Side-chain recognition between a minibinder and a SpoIIAA-like protein

The most distinctive residue of the site was a helical phenylalanine, the first of three in a row, set directly after an arginine. It belonged to the target, a SpoIIAA-like protein from Maribacter, against which variants of a 79-residue minibinder were ranked. All structures and binding effects described here were inferred by computation, not observed in experiments.

Target sequence: MKRIKELELLNQIREIREFDFGIFYFFKKGIIISEMNKGVLFRWEDASKVVTAAENIYGLEIPIIYIANRINNYYVVPSNWLKFYQNRHKMAFYGLVGQTTGSRASLLLERFFFKNSIIQFNDLDDAVLWAVEKSHLKTYPLSH

Starting binder sequence: NFPREDAFKYRIKGKKVIFYDDNKPTVTFKSEIKDGLLLPYNYDQDEPSAFSFEPDGDGYALVFEDEGVKVYFFQYQPQ

Here is the predicted structure of the unmutated complex.
Amino acid sequence: MKRIKELELLNQIREIREFDFGIFYFFKKGIIISEMNKGVLFRWEDASKVVTAAENIYGLEIPIIYIANRINNYYVVPSNWLKFYQNRHKMAFYGLVGQTTGSRASLLLERFFFKNSIIQFNDLDDAVLWAVEKSHLKTYPLSH
Amino acid sequence: NFPREDAFKYRIKGKKVIFYDDNKPTVTFKSEIKDGLLLPYNYDQDEPSAFSFEPDGDGYALVFEDEGVKVYFFQYQPQ
Repeated sequence: MKRIKELELLNQIREIREFDFGIFYFFKKGIIISEMNKGVLFRWEDASKVVTAAENIYGLEIPIIYIANRINNYYVVPSNWLKFYQNRHKMAFYGLVGQTTGSRASLLLERFFFKNSIIQFNDLDDAVLWAVEKSHLKTYPLSH
Repeated sequence: NFPREDAFKYRIKGKKVIFYDDNKPTVTFKSEIKDGLLLPYNYDQDEPSAFSFEPDGDGYALVFEDEGVKVYFFQYQPQ
């Protein structure tokens, strides 16, 4: 599975933030790509740190395009799916690369809450092309 | 499945289903009950999902099922 460090886009990195739950690469034009650590139990509180970092780096005026590059198996706290849904408008576009190999129940909840809002990719290069295309938009279509 | 203490709680009030996290109402969907199923209208779906009812003590749990996997939502019990 391709990793972020193999991308041609590396020269556009503005900032790298390493958290105890994963590494987040903040690119020019509002593109964020993540690689979660193996076995992490991912909580909304963890995600909120990333949202705060994105707001500090990019401000509130450009659309944020988030790609989760799922190179490792990790888990989401089930009750936190409500908080992810509640805050879904904080990112304009959501892309996922690979499959969640966590619990089947977590996958089911993801599909219930985000079926039409999250675009699935088999390949990181395709997700990056999609994100570059979306980075030219000036509005947040998911919020409206 | 999730441990019961980590599971969502729900309450049906008229034509709404309310989901609770940490004893607080967190998400509310418009809903209907049709053919014995609860049909919440999720903002991010074109069609409602269907939740079934299963006995749980003196009441019911909601069950969302797909491909043989079940997720349980238990009745909210205000303290």

Each candidate was made from the incumbent, the best design up to that point, and compared with it.

1. D21A, in the binder's second strand, was computed to be favorable. The starting design could not be placed reliably on the target, so Asp21 offered no contacts for comparison. In the candidate, Ala21 rested against target Leu82. A carboxylate is costly to strip of water beside a leucine, and a methyl group probably avoided that penalty. The candidate became the incumbent.

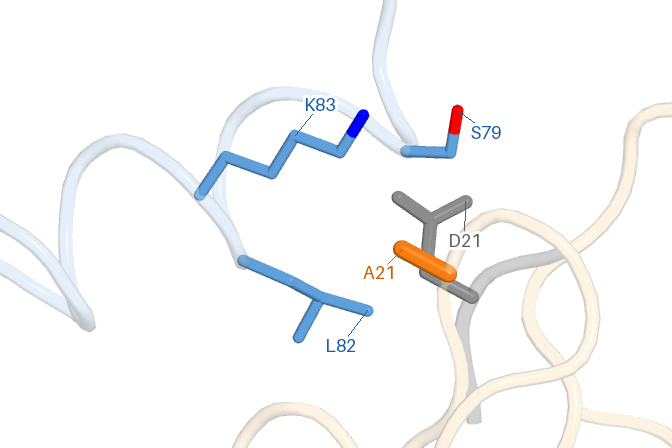
D21A near target Ser79, Leu82 and Lys83, with the old side chain in gray, the new one in orange and the target's residues in blue. These views use one predicted model apiece and draw its polar contacts as dashes; the text goes by what most predictions agree on, which may be fewer bonds.

2. F8L, in a binder loop, gave a much higher predicted affinity. Phe8 had lain against target Pro78, Ser79, Leu82 and Leu109; Leu8 kept these partners and added Phe113. Elsewhere, binder Phe2 gained target Ser106 and Leu109, and binder Val71 gained target Leu108. Exchanging a broad, rigid ring for a smaller aliphatic group may have let the surfaces settle closer together. Leu8 was carried forward with Ala21.

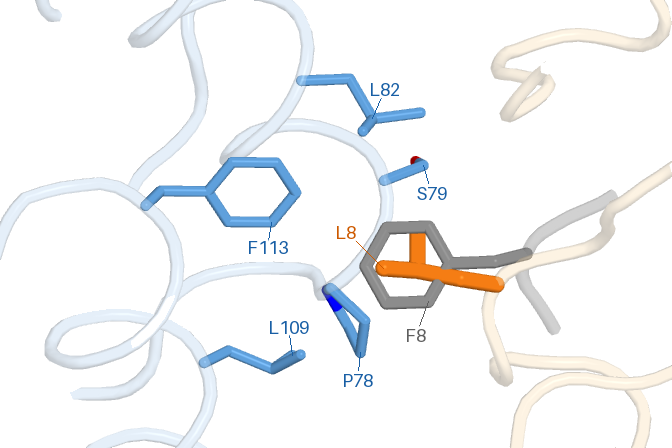
F8L among target Pro78, Ser79, Leu82, Leu109 and Phe113.

3. Y20F, in the second strand, left predicted affinity essentially unchanged. Binder Tyr20 had only grazed target Leu82, and Phe20 did the same. The hydroxyl that distinguishes them apparently had little part in recognition, and the incumbent was retained.

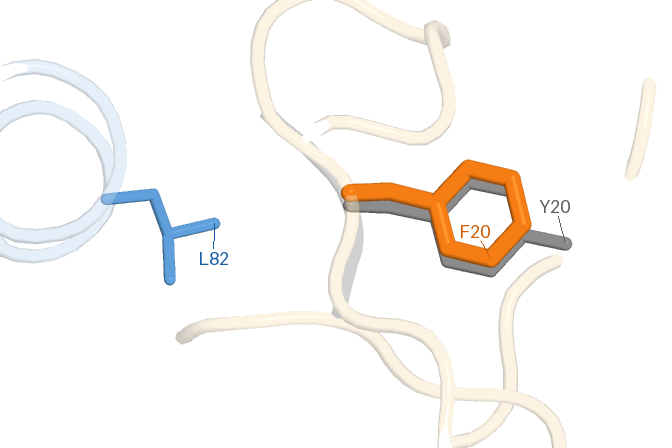
Y20F beside target Leu82.

4. D66M, in the sixth strand, was predicted to destabilize the complex. Binder Asp66 had combined contact with target Leu108 and a salt bridge to target Arg111. Methionine preserved the leucine contact but, being uncharged, could not pair with the arginine. Its extra nonpolar surface seemingly did not repay that loss, and Asp66 stayed.

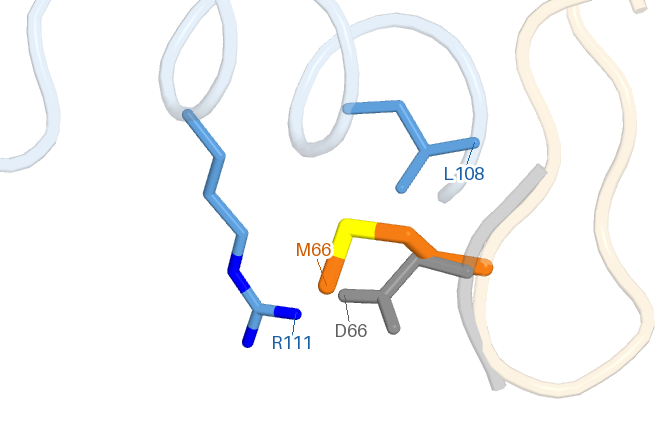
D66M with target Leu108 and Arg111.

5. F2K, in the binder's amino-terminal loop, ranked worse. Phe2 had covered target Pro78, Ala105, Ser106 and Leu109, whereas Lys2 found no lasting partner. Binder Leu8 also lost target Pro78 and Phe113, although binder Ala21 gained target Lys83. The charged side chain presumably preferred water to this largely nonpolar patch. The substitution was dropped.

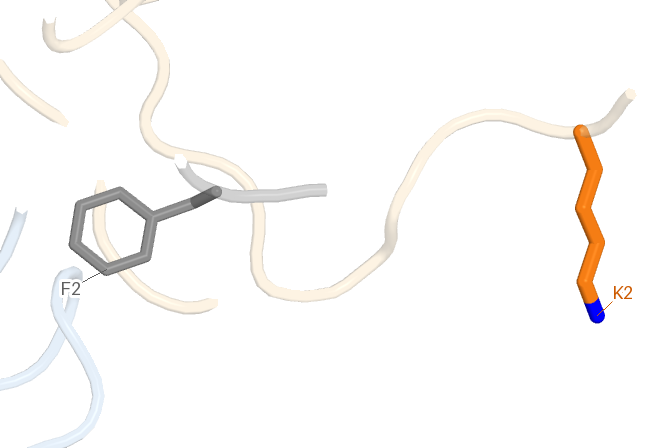
F2K, with the old binder superimposed on the new pose and no target residue near enough to draw.

6. N42Y, in a binder loop, lowered predicted affinity. Asn42 had both touched and hydrogen-bonded to target Tyr85, while also bonding to the backbone of target Phe112 and Phe113. Tyr42 lay against Phe112 and kept the bond to its backbone, but lost the links to Tyr85 and Phe113. A compact amide can bridge neighboring polar groups in a way that a long phenol probably could not. Asn42 remained.

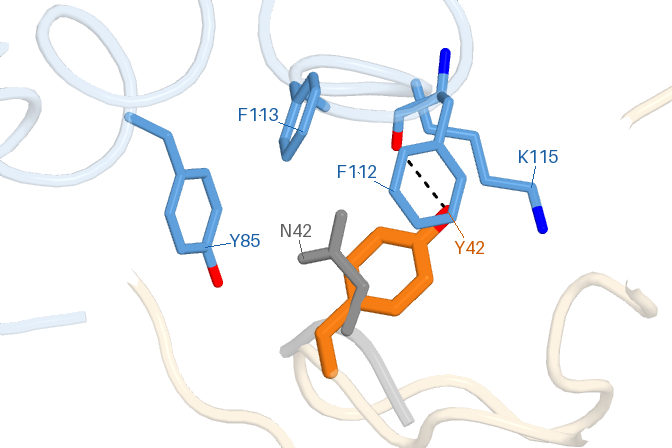
N42Y near target Tyr85, Phe112, Phe113 and Lys115.

7. V27N, in the third strand, was computed to be strongly unfavorable. Binder Val27 had nestled against target Leu82 and Tyr85. Asn27 still met Tyr85 but traded its packing against Leu82 for a hydrogen bond to that residue's backbone. Binder Phe2 left target Ala105, Ser106 and Leu109 and picked up Val77; binder Gln45 bonded to the backbone of target Arg111; and binder Asp22 approached the like charge of target Glu45. The new hydrogen bonds apparently could not offset lost nonpolar packing and possible repulsion, and the incumbent stood.

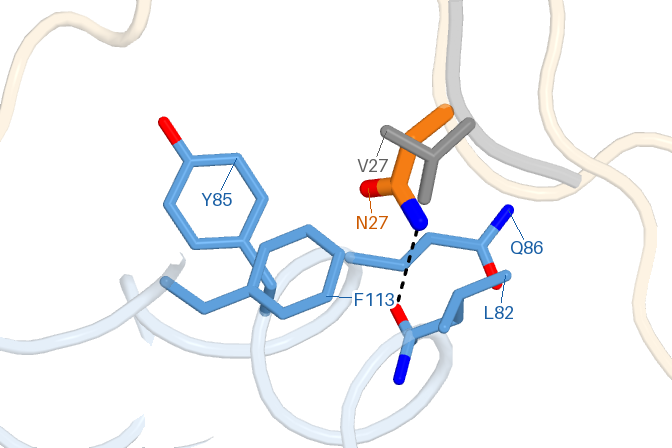
V27N with target Leu82, Tyr85, Gln86 and Phe113.

8. Y43W, in a binder loop, ranked about level with the incumbent. Tyr43 had only brushed target Tyr85 and Arg88, and the larger indole made fuller contact with both. Binder Glu67 gained a salt bridge to target Arg104, while binder Leu8 lost target Leu109. These changes may have cancelled, or the added contacts may have been worth little. Tryptophan was not adopted.

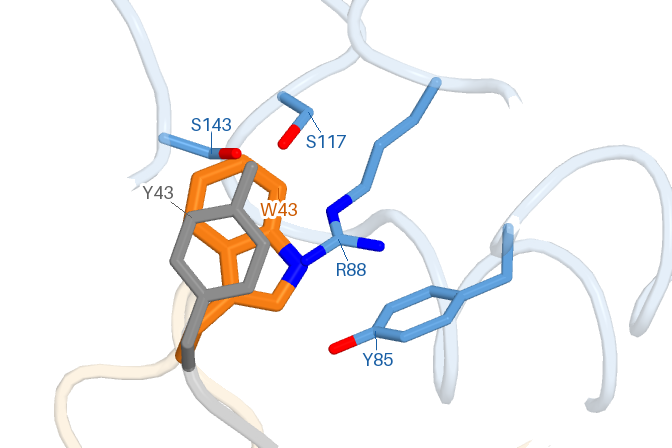
Y43W near target Tyr85, Arg88, Ser117 and Ser143.

9. N42M was computed to be unfavorable. From the binder loop, Met42 touched target Tyr85, Phe112 and Phe113, the same residues that asparagine had engaged, but made none of its hydrogen bonds. Although the neighbors were aromatic, the position seemed to depend on their polar atoms, including those of the backbone. The incumbent was kept.

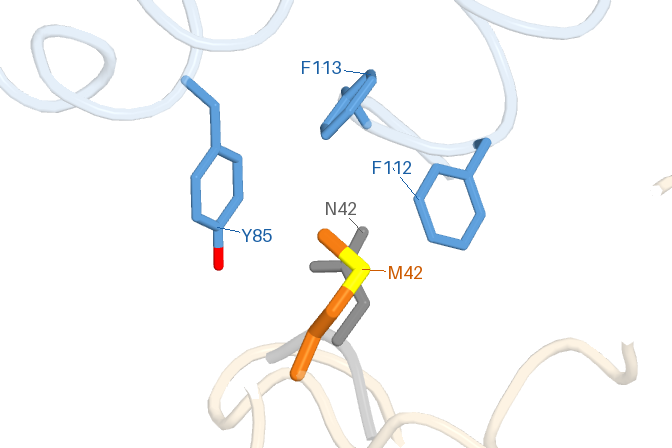
N42M among target Tyr85, Phe112 and Phe113.

10. S49M, in a loop, and D66E, in the sixth strand, together gave a lower predicted affinity. Binder Ser49 had touched target Phe112, and Met49 extended this contact to Arg111. Binder Glu66 preserved both the contact with target Leu108 and the salt bridge to Arg111. Binder Phe64, however, lost its hold on target Phe112. The longer side chains may have crowded this region, but their effects could not be separated, and neither was carried forward.

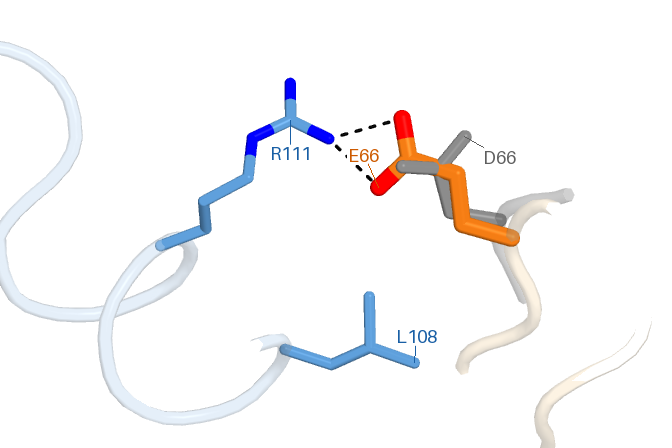
D66E beside target Leu108 and Arg111.

11. N42F ranked far worse. The binder no longer had a dependable modelled position, so nothing could be said about contacts made by Phe42. A phenyl ring cannot reproduce the side-chain hydrogen bonding of Asn42, which had linked the loop to target Tyr85 and the backbone of Phe112 and Phe113. That loss fitted the tyrosine and methionine results, and rigid bulk may have added to it. Asn42 was again retained.

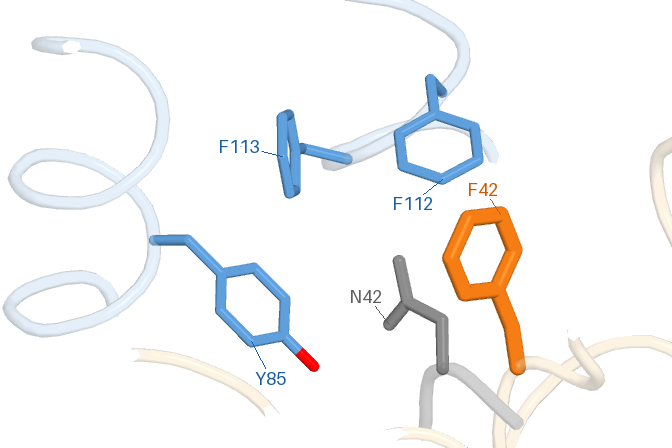
N42F with target Tyr85, Phe112 and Phe113.

12. F51Y, in the fifth strand, was predicted to destabilize the complex greatly. Binder Phe51 had rested on target Phe112, but with tyrosine no reliable arrangement of the complex emerged. The added hydroxyl might have lacked room or a polar partner, though no contacts were available to confirm this. Phe51 stayed.

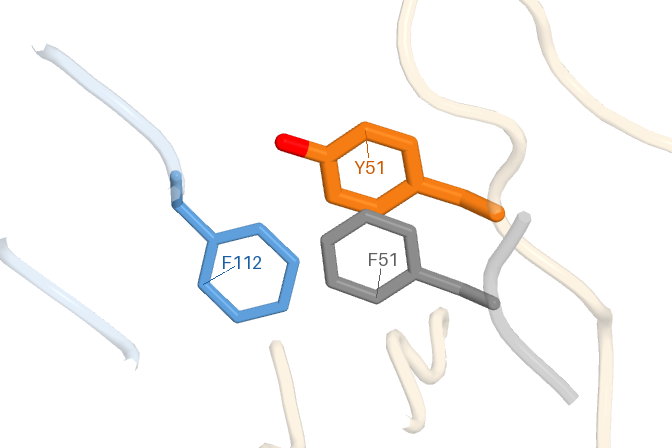
F51Y beside target Phe112.

13. D6G, in a binder loop, ranked worse. Asp6 had made only glancing contact with target Pro78, as Gly6 did with Ser79, so the local contacts did not explain the result. Farther away, binder Phe2 lost target Ser106 and Leu109, and binder Leu8 also lost Leu109, while binder Ala21 and Gln45 gained target Lys83 and Phe112, respectively. Glycine may have loosened the loop. It was not kept.

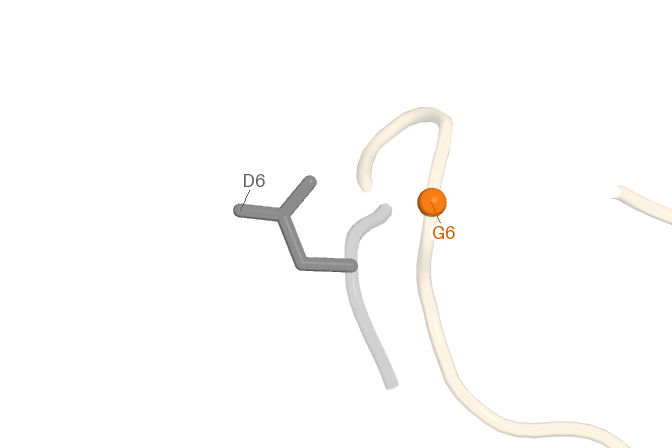
D6G, with the old binder overlaid on the new pose and no target residue within drawing distance.

14. With V27M, in the third strand, predicted affinity was much lower. Binder Met27 kept valine's contacts with target Leu82 and Tyr85 and reached Gln86 as well. Binder Asp6 gained contact with target Val77 and a backbone-to-backbone hydrogen bond with Ser79, but binder Phe2 lost target Ala105, Ser106 and Leu109. Taken with V27N, this suggested that the position needed a side chain both compact and nonpolar. Val27 remained.

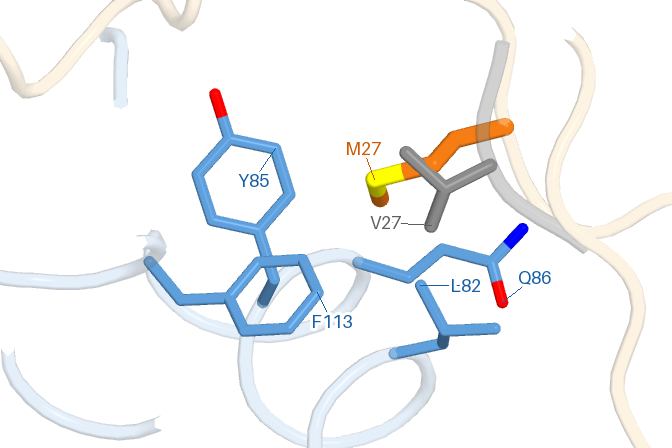
V27M near target Leu82, Tyr85, Gln86 and Phe113.

15. L8I and Y43P, both in binder loops, were together predicted to stabilize the complex. Ile8 retained target Ser79, Leu82 and Phe113 but gave up Pro78 and Leu109. Pro43 skimmed target Tyr85, whereas tyrosine had also skimmed Arg88. Binder Phe2 left target Ala105, Ser106 and Leu109 and gained Leu41, while binder Asp6 gained target Val77 and a backbone-to-backbone hydrogen bond with Ser79. Similar shifts had accompanied V27M, so they were not a sufficient explanation. Isoleucine and proline both restrict backbone motion and may have steadied their loops, but neither could be credited alone. The candidate became the incumbent.

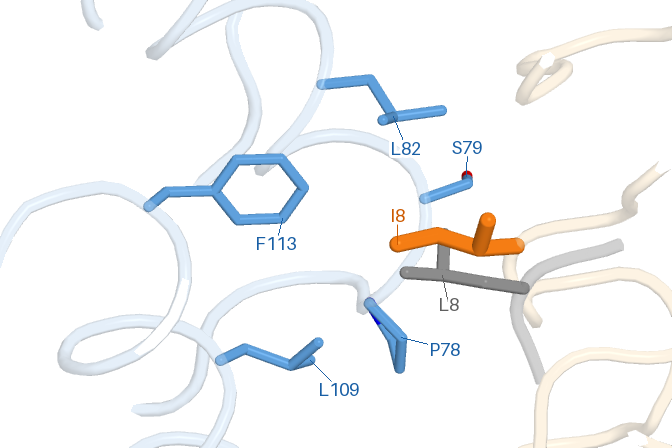
L8I among target Pro78, Ser79, Leu82, Leu109 and Phe113.

16. F2L, in the amino-terminal loop, and F29L, in the third strand, were jointly computed to be strongly unfavorable. Binder Leu2 kept target Pro78 but lost Leu41. Binder Phe29 had pressed against target Tyr85, Phe112 and Phe113, whereas Leu29 scarcely reached Tyr85 and Phe112. Binder Ile8 exchanged target Phe113 for Pro78, and binder Phe19 gained target Phe112. The leucines probably left space that the rings had filled, although the share of each was unknown. Both were discarded.

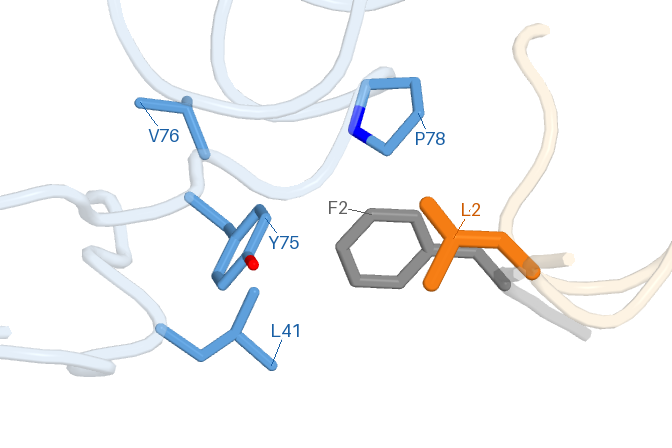
F2L with target Leu41, Tyr75, Val76 and Pro78.

The best design overall was candidate 15, which differed from the start by F8I, D21A and Y43P. Its predicted affinity was much higher than that of the starting binder, and its interface was modelled with confidence.

Final binder sequence: NFPREDAIKYRIKGKKVIFYADNKPTVTFKSEIKDGLLLPYNPDQDEPSAFSFEPDGDGYALVFEDEGVKVYFFQYQPQ

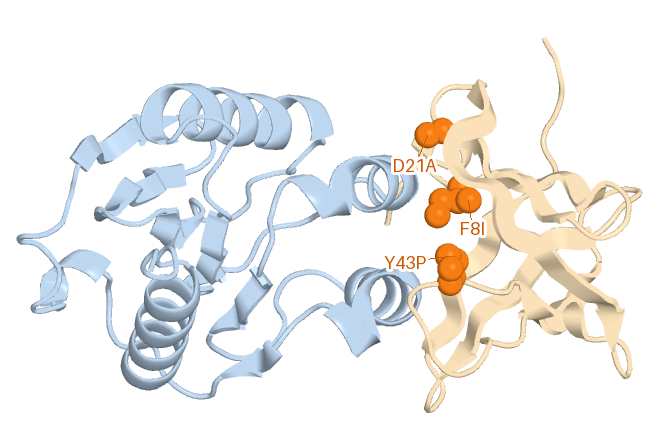
The whole final complex, with the target in pale blue, the binder in pale orange and the side chains that differ from the start as orange spheres.

The predictions favored a binder that laid closely fitted nonpolar side chains across the target's helices. Binder Phe19, Phe29, Phe51 and Phe64 gathered around target Phe112, the phenylalanine next to Arg111. Around target Leu82, the preference was for smaller aliphatic groups: alanine at binder position 21, valine at 27, and leucine or isoleucine at 8, the latter tested only alongside Pro43. Binder Phe2 covered target Leu41 and Pro78. The favored polar residues had specific partners, with binder Asn42 bonding to target Tyr85 and the Phe112 backbone, and binder Asp66 pairing with target Arg111. Binder positions 20 and 43, which had little contact with the target, tolerated the substitutions tried.

The predictions argued against lysine at binder position 2, aspartate at 21, glycine at 6, phenylalanine at 8, a polar or longer residue at 27, a hydroxyl on Phe51, and removal of the amide at 42 or the charge at 66. They also disfavored lengthening residues 49 and 66 together, or replacing the rings at both 2 and 29 with leucine. Reaching more of the target did not by itself raise predicted affinity; matching the size and polarity of each side chain to its surroundings appeared to matter more.